Scientist: The target is an HNH homing endonuclease: MIKKLSGEIWRPLKFKGMQTMRNKYAISSQGRAASYKDDILADGKLLDGSLTSGYRSLNLRLSNGSTTLYLHREVAKLFNPKSSPKHKYVVHLNHQKTDNRAKNLKWATQKEVIDHQQKSPQRKEYKKSQVSRKNGLKLNESQVKNIKAMLANPRRKLTHKQIAEKFNISPMTVYRIKSGENWSAIS

The starting minibinder is: MNFFFSEEELYLALLEFILYLEETGQLEQEDMDIILGMSQEELEKFVDKYIDEFMDFMEEYYN

Modelled complex:
């Protein structure tokens, strides 16, 4: 039995094809999910799902096997109309990945997603920590000089990936050293 | 090649590269929200698997 929240709307999930489901599933405008047999409120059971990279996901049992869905996308599909075919990504307006209320979700274009992510609290915190990150690099100055010399040598034998393996660092760290980003203050 | 990127410019380049991977059929649309929403550290670990493609992308498309 499910207690309805004020203003909450429930809609059944529909799946591709003509397959019969053992359980029916529904999604609410307040970001809740349930399985049910006859009546969502009377016999429904809330589904909490799991977290995937901080996003709420659901593993549902269908007649043809199990499937995994992302709750925010399913809420947006049911309650939020798209403005155009280019609006194919779903963002959380308040940047909280588990707040899946329909009013917190927006269909976005590529440009809108990029702009939105730049404004997130995670980005603000990352920018504040950039100075300490330069101090946290795990290479000594001699190693950085060696890597820079290899990268500047047009006859070098090692690829960027092979250099990363040689110095036990990520390929992205090699890219940063090539760009001067991590070591501009030293050299 | 001689690129000088701030961390902010690298972050934007990573996001653009993720979109490029989708356009070329290497990522599924339903996963895109999750990947585009990753922290910069998570994006970098993801892109490490594609480092050769990322370097080519930076030279040909992003500049």
């Amino acid at each position: 039995m499910i207690k309805k929240l004020s203003g909450e709307i429930w809609r059944p999930l529909k799946f591709k094809g003509m397959q019969t489901m053992r359980n029916k599933y529904a999604i609410s405008s307040q970001g809740r999910a349930a399985s049910y047999k006859d009546d969502i409120l009377a016999d429904g059971k809330l589904l909490d799902g799991s977290l995937t990279s901080g996003y709420r996901s659901l593993n549902l049992r269908l007649s043809n096997g199990s499937t995994t869905l992302y709750l925010h996308r399913e809420v947006a599909k049911l309650f939020n109309p798209k403005s155009s075919p280019k609006h194919k990504y779903v963002v959380h307006l308040n940047h909280q990945k588990t707040d899946n209320r329909a009013k917190n979700l927006k269909w976005a274009t590529q440009k809108e997603v990029i702009d939105h992510q730049q404004k997130s609290p995670q980005r603000k915190e990352y920018k504040k920590s950039q100075v300490s990150r330069k101090n946290g690099l795990k290479l000594n100055e001699s190693q950085v000089k060696n890597i820079k010399a290899m990268l500047a040598n047009p006859r070098r034998k090692l690829t960027h990936k092979q250099i990363a393996e040689k110095f036990n660092i990520s390929p992205m760290t090699v890219y940063r050293i090539k760009s001067g980003e991590n070591w501009s203050a030293i050299s | 090649m001689n690129f000088f990127f701030s961390e902010e410019e690298l972050y934007l380049a990573l996001l653009e590269f993720i979109l490029y991977l989708e356009e070329t059929g290497q990522l599924e649309q339903e996963d895109m929200d999750i990947i585009l929403g990753m922290s910069q550290e998570e994006l970098e670990k993801f892109v490490d698997k594609y480092i050769d493609e990322f370097m080519d992308f930076m030279e040909e498309y992003y500049n």

Where does it sit?

Colleague: Its three helices span the target from Tyr55 and Tyr89, past Ile114, to Met172 and Tyr175. All structures and outcomes here are computed, not measured. Each variant alters the reference, the best binder so far.

Scientist: Say we put in phenylalanine in place of Leu19 and Met55, and glutamate in place of Gln29 and Asp52. Gain, loss, or no change?

Colleague: A predicted gain, making this the reference. The larger rings reach further: Phe19 adds the target's Val113, and Phe55 its Val174 and Lys178. Glu29 pairs with target Arg73, while Glu52, longer than aspartate, hydrogen-bonds to target Thr159, His160 and Lys161. Any of them could contribute.

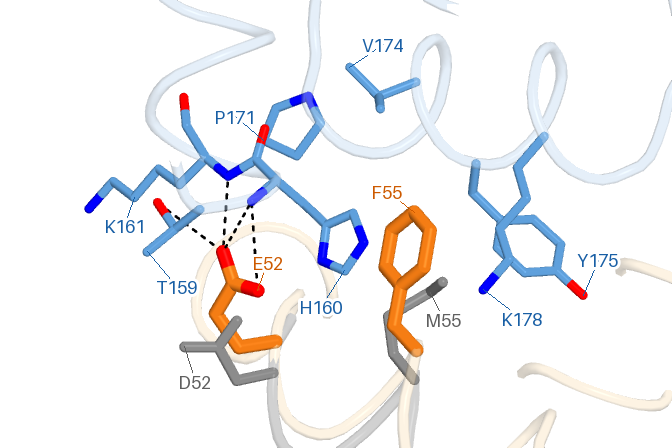
Binder Phe55 and Glu52 near target His160 and Tyr175, with old side chains gray, new ones orange and target residues blue. These views use one predicted model apiece and draw its polar contacts as dashes; some don't hold up in repeat predictions, and the text doesn't count them.

Scientist: What's the verdict on isoleucine in place of Leu15, phenylalanine in place of Met32, threonine in place of Ile34 and arginine in place of Glu44?

Colleague: Unfavorable: much weaker predicted binding, with no reliable placement. Arg44 may repel the target's Arg176, which Glu44 pairs with.

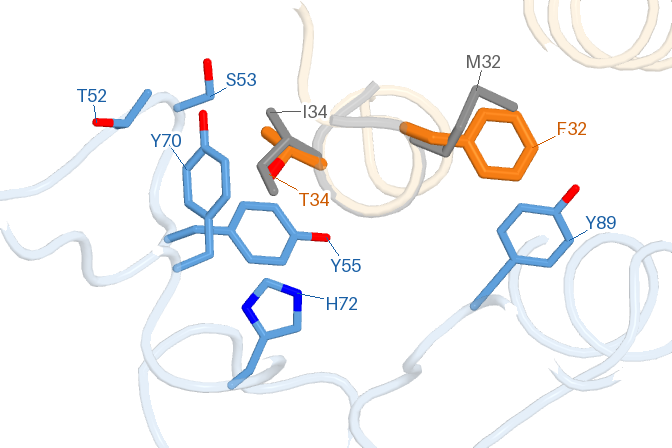
Binder Thr34 and Phe32, overlaid on the earlier pose, near target Tyr55 and Tyr89.

Scientist: What happens with tyrosine in place of Leu15, serine in place of Glu23, arginine in place of Glu29 and asparagine in place of Asp33?

Colleague: Predicted binding gets much weaker. Arg29 faces like charges on the target's Arg73 and Lys88. Neutral Asn33 loses aspartate's salt bridge to Arg73 and hydrogen bonds to target His72 and Val90. This basic patch probably wants acids.

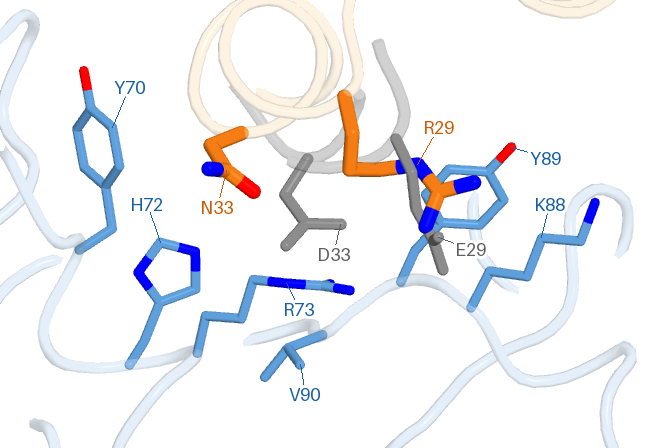
Binder Asn33 and Arg29 near target His72, Arg73 and Lys88.

Scientist: Does tyrosine in place of Phe5 and Glu30, with aspartate in place of Glu7 and Glu22, gain binding?

Colleague: No, a large loss is predicted. The shorter acids seem to lack reach: Asp7 loses the hydrogen bond to target Tyr126, and Asp22 the bonds to target Lys88 and Tyr89.

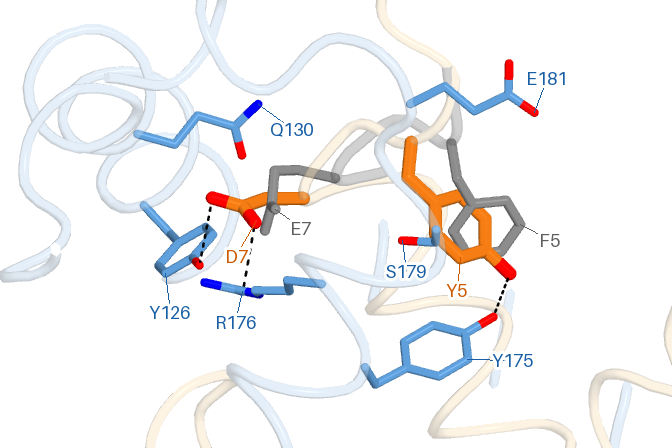
Binder Asp7 and Tyr5 near target Tyr126, Arg176 and Ser179.

Scientist: Should valine in place of Phe5, proline in place of Leu10 and tyrosine in place of Asp33 bind worse than the reference?

Colleague: Yes, far worse in the prediction, and the binder shifts. Proline may distort the first helix and gives up leucine's packing on target Tyr175. Tyr33 loses aspartate's polar network.

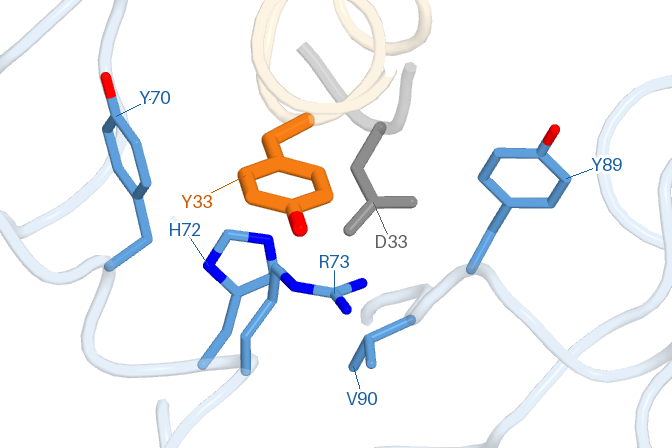
Binder Tyr33 near target Tyr70 and Arg73.

Scientist: Is binding lost with serine in place of Glu23 and Asp33, glutamine in place of Met38 and tyrosine in place of Glu44?

Colleague: Yes, predicted binding declines sharply, leaving no trustworthy pose. Removing the acids that pair with target Arg73 and Arg176 is a plausible cause.

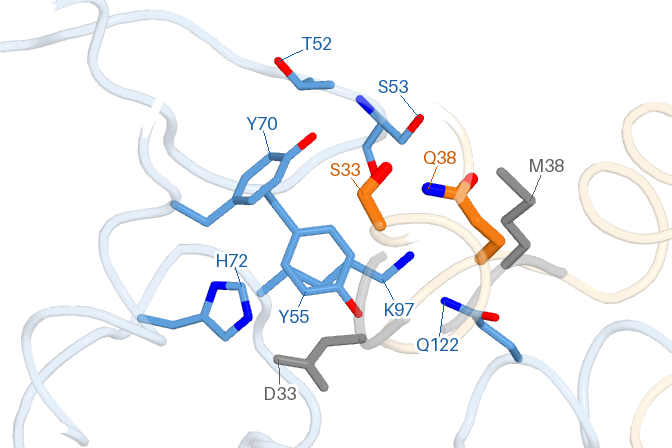
Binder Ser33 and Gln38, overlaid on the earlier pose, near target His72 and Gln122.

Scientist: Say we introduce leucine in place of Phe5, lysine in place of Tyr11 and Leu36, and alanine in place of Gly37. Gain or loss?

Colleague: A large predicted loss, with the docking uncertain. The lysines would put positive charge beside the target's Arg123 and greasy Val113, likely unwelcome at both.

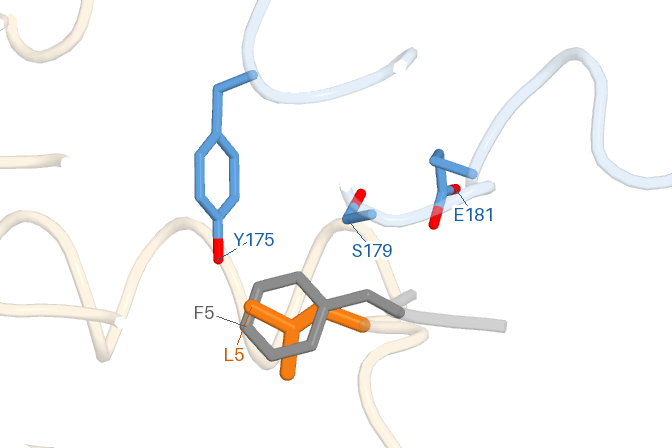
Binder Leu5, overlaid on the earlier pose, near target Tyr175 and Ser179.

Scientist: What's the verdict on arginine in place of Tyr11 and Glu22, and valine in place of Ile34?

Colleague: Unfavorable: far weaker modelled binding. Val34 keeps isoleucine's partners, so suspicion falls on the arginines. Arg11 hydrogen-bonds to target Gln117 but sits by the like-charged Arg123, and Arg22 abandons target Lys88 and Tyr89.

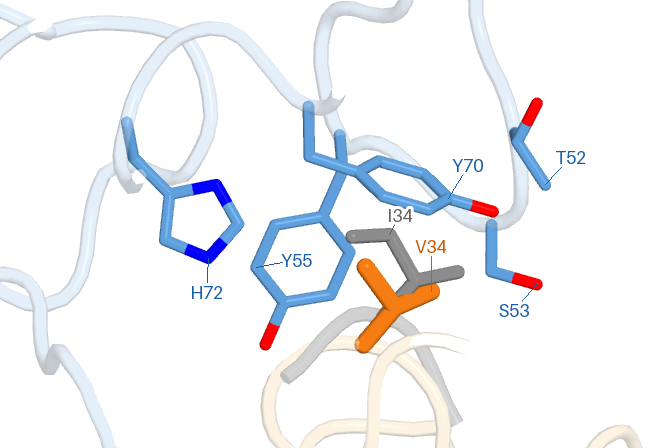
Binder Val34 near target Tyr55 and Tyr70.

Scientist: What happens with methionine in place of Phe19 and Glu44, alanine in place of Glu29 and phenylalanine in place of Ile51?

Colleague: Predicted binding gets weaker, in a different pose. Salt bridges to target Arg73 and Arg176 disappear, and Met19 leaves the ring's site by target Tyr89. The rearrangement obscures which matters most.

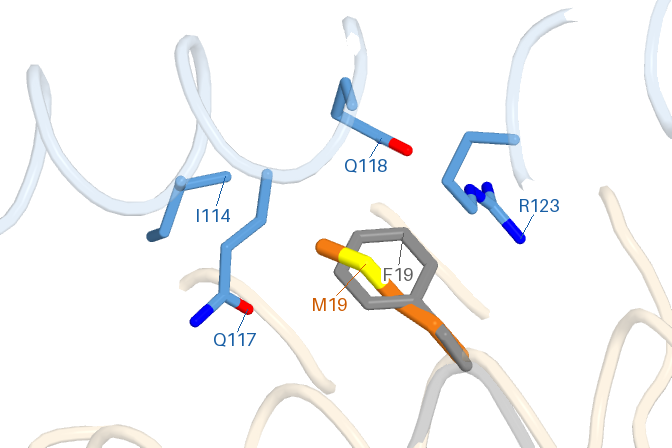
Binder Met19 near target Gln117 and Arg123, with the old binder overlaid on the new pose.

Scientist: Is asparagine in place of Ser6, methionine in place of Ile34 and proline in place of Ser39 a gain-of-binding variant?

Colleague: Yes, it gains predicted binding and becomes the reference. Met34 keeps the target's Tyr55 and Tyr70 and adds Thr52 and Ser53, perhaps because it is longer and more flexible. Asn6 drops a backbone hydrogen bond to target Glu181, and Pro39 may stiffen its loop. Credit can't be separated.

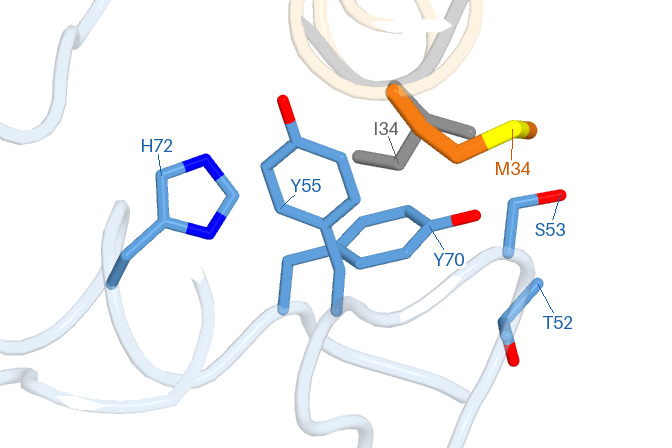
Binder Met34 near target Thr52, Ser53, Tyr55 and Tyr70.

Scientist: Should valine in place of Leu12, aspartate in place of Glu44 and phenylalanine in place of Tyr50 bind worse?

Colleague: Yes, much worse as modelled, and it docks differently. Asp44 keeps the charge but loses target Arg176 and Met172, so length may matter too.

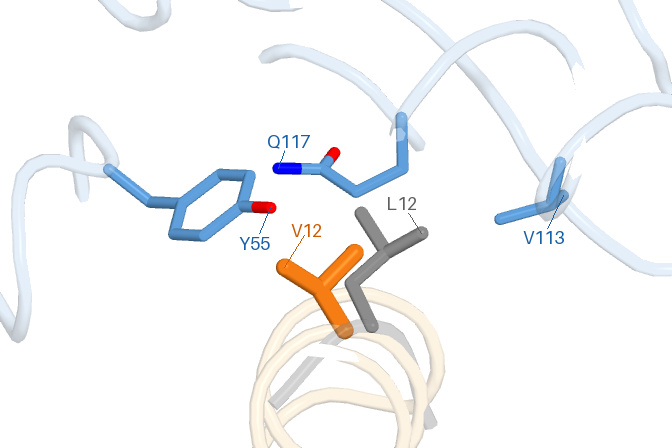
Binder Val12 near target Gln117, with the old binder overlaid on the new pose.

Scientist: Is binding lost with tyrosine in place of Phe5 and Glu7, and methionine in place of Phe54?

Colleague: Yes, predicted binding falls steeply and the binder relocates. Tyr7 cannot replace glutamate's salt bridge to target Arg176, and Met54 loses the ring's packing on target Met172 and Tyr175.

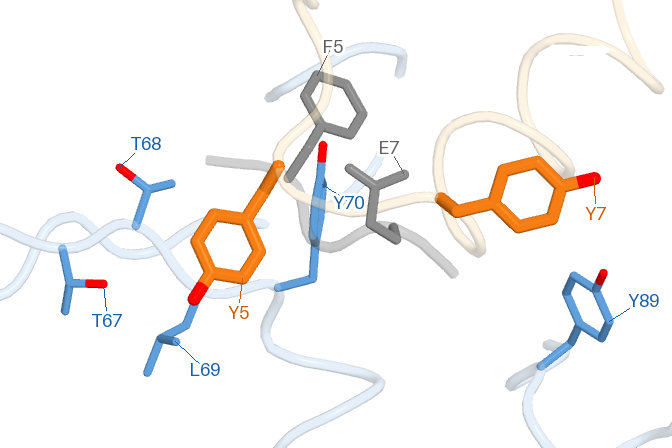
Binder Tyr5 and Tyr7 near target Thr68 and Tyr89, with the old binder overlaid on the new pose.

Scientist: Say we use lysine in place of Phe3, proline in place of Phe4 and leucine in place of Met38. Gain or loss?

Colleague: No real predicted change, so the reference stands. These loop positions at most graze the target, before and after.

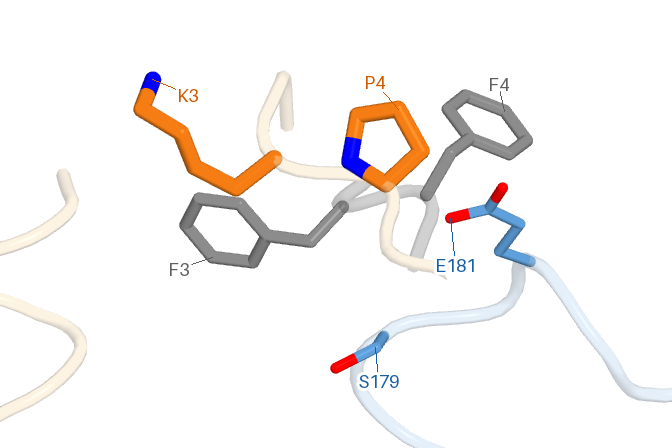
Binder Lys3 and Pro4 near target Ser179 and Glu181.

Scientist: What's the verdict on lysine in place of Phe5 and Glu30, phenylalanine in place of Tyr11 and aspartate in place of Glu42?

Colleague: Indifferent: predicted binding is similar, and the reference stays. Phe11 still packs on target Arg123, suggesting the hydroxyl is dispensable. Lys5 lets go of target Ser179, and the other two positions are peripheral.

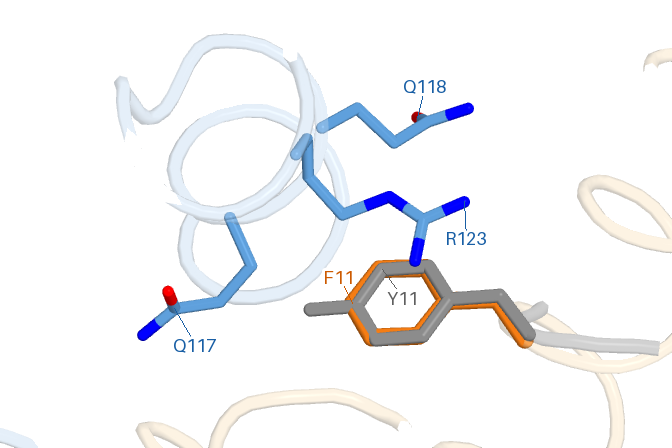
Binder Phe11 near target Gln117 and Arg123.

Scientist: What happens with valine in place of Leu12, glutamine in place of Leu14 and isoleucine in place of Val47?

Colleague: Predicted binding weakens greatly, in another pose. Positions 14 and 47 both lose the target's Met172, which polar glutamine probably suits poorly. Val12 again trades target Gln118 for Gln117.

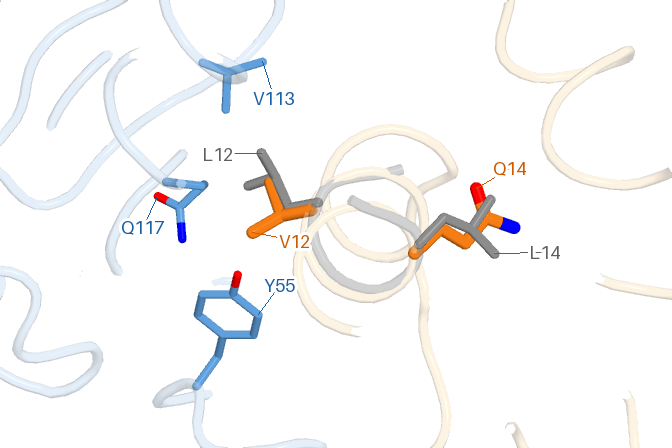
Binder Val12 and Gln14 with target Val113 and Gln117, the old binder overlaid on the new pose.

Scientist: Does tyrosine in place of Phe3 and Ile51, with leucine in place of Met32, gain binding?

Colleague: No, the predicted loss is large, and the binder slides. Leu32 leaves target Tyr89. Tyr51 loses target Lys161, Pro171 and Met172, perhaps being too bulky there.

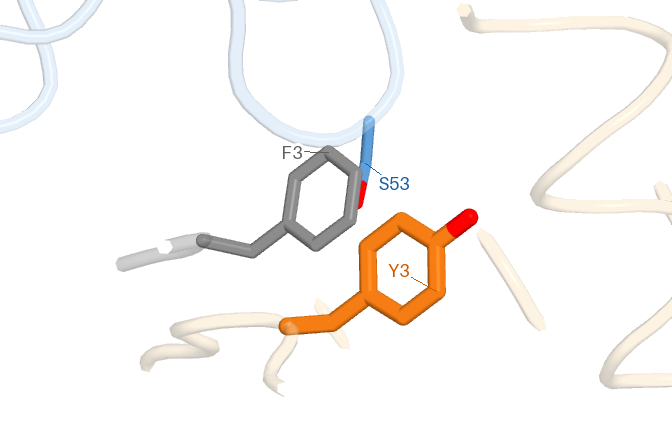
Binder Tyr3 near target Ser53, with the old binder overlaid on the new pose.

Scientist: Which design is best overall?

Colleague: The one carrying Asn6, Phe19, Glu29, Met34, Pro39, Glu52 and Phe55, predicted to bind better than the start: MNFFFNEEELYLALLEFIFYLEETGQLEEEDMDMILGMPQEELEKFVDKYIEEFFDFMEEYYN

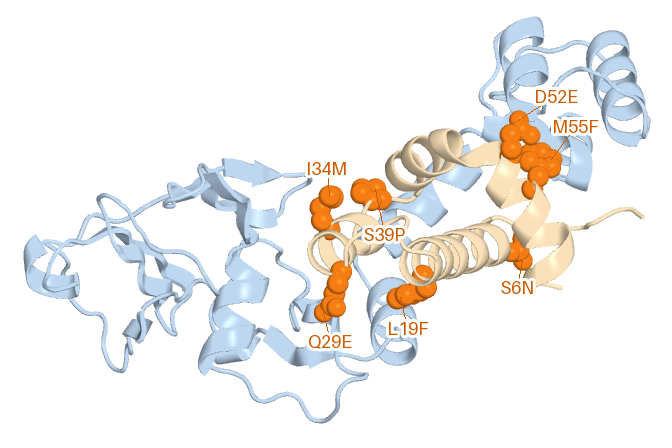
The final complex, target pale blue and binder pale orange, with side chains that differ from the start as orange spheres.

Scientist: So what does this target want?

Colleague: The predictions favor acids facing its positive charges: binder Glu29 and Asp33 at Arg73, Glu22 at Lys88, and Glu7 and Glu44 at Arg176. Binder Glu52 supplies hydrogen bonds around the target's His160.

They also favor hydrophobic cover: binder Leu10, Leu14, Val47, Ile51, Phe54 and Phe55 around the target's Met172 and Tyr175, Phe19 and Met32 on its Tyr89, and Met34 on its Tyr55 and Tyr70. Binder position 11 suits an aromatic ring, while positions 3 to 5 look tolerant.

They disfavor shortening, neutralizing or reversing the salt-bridging acids, placing positive charge at 11, and putting proline at 10 or rings at 51. Since substitutions always come in groups, each single-position preference is an inference.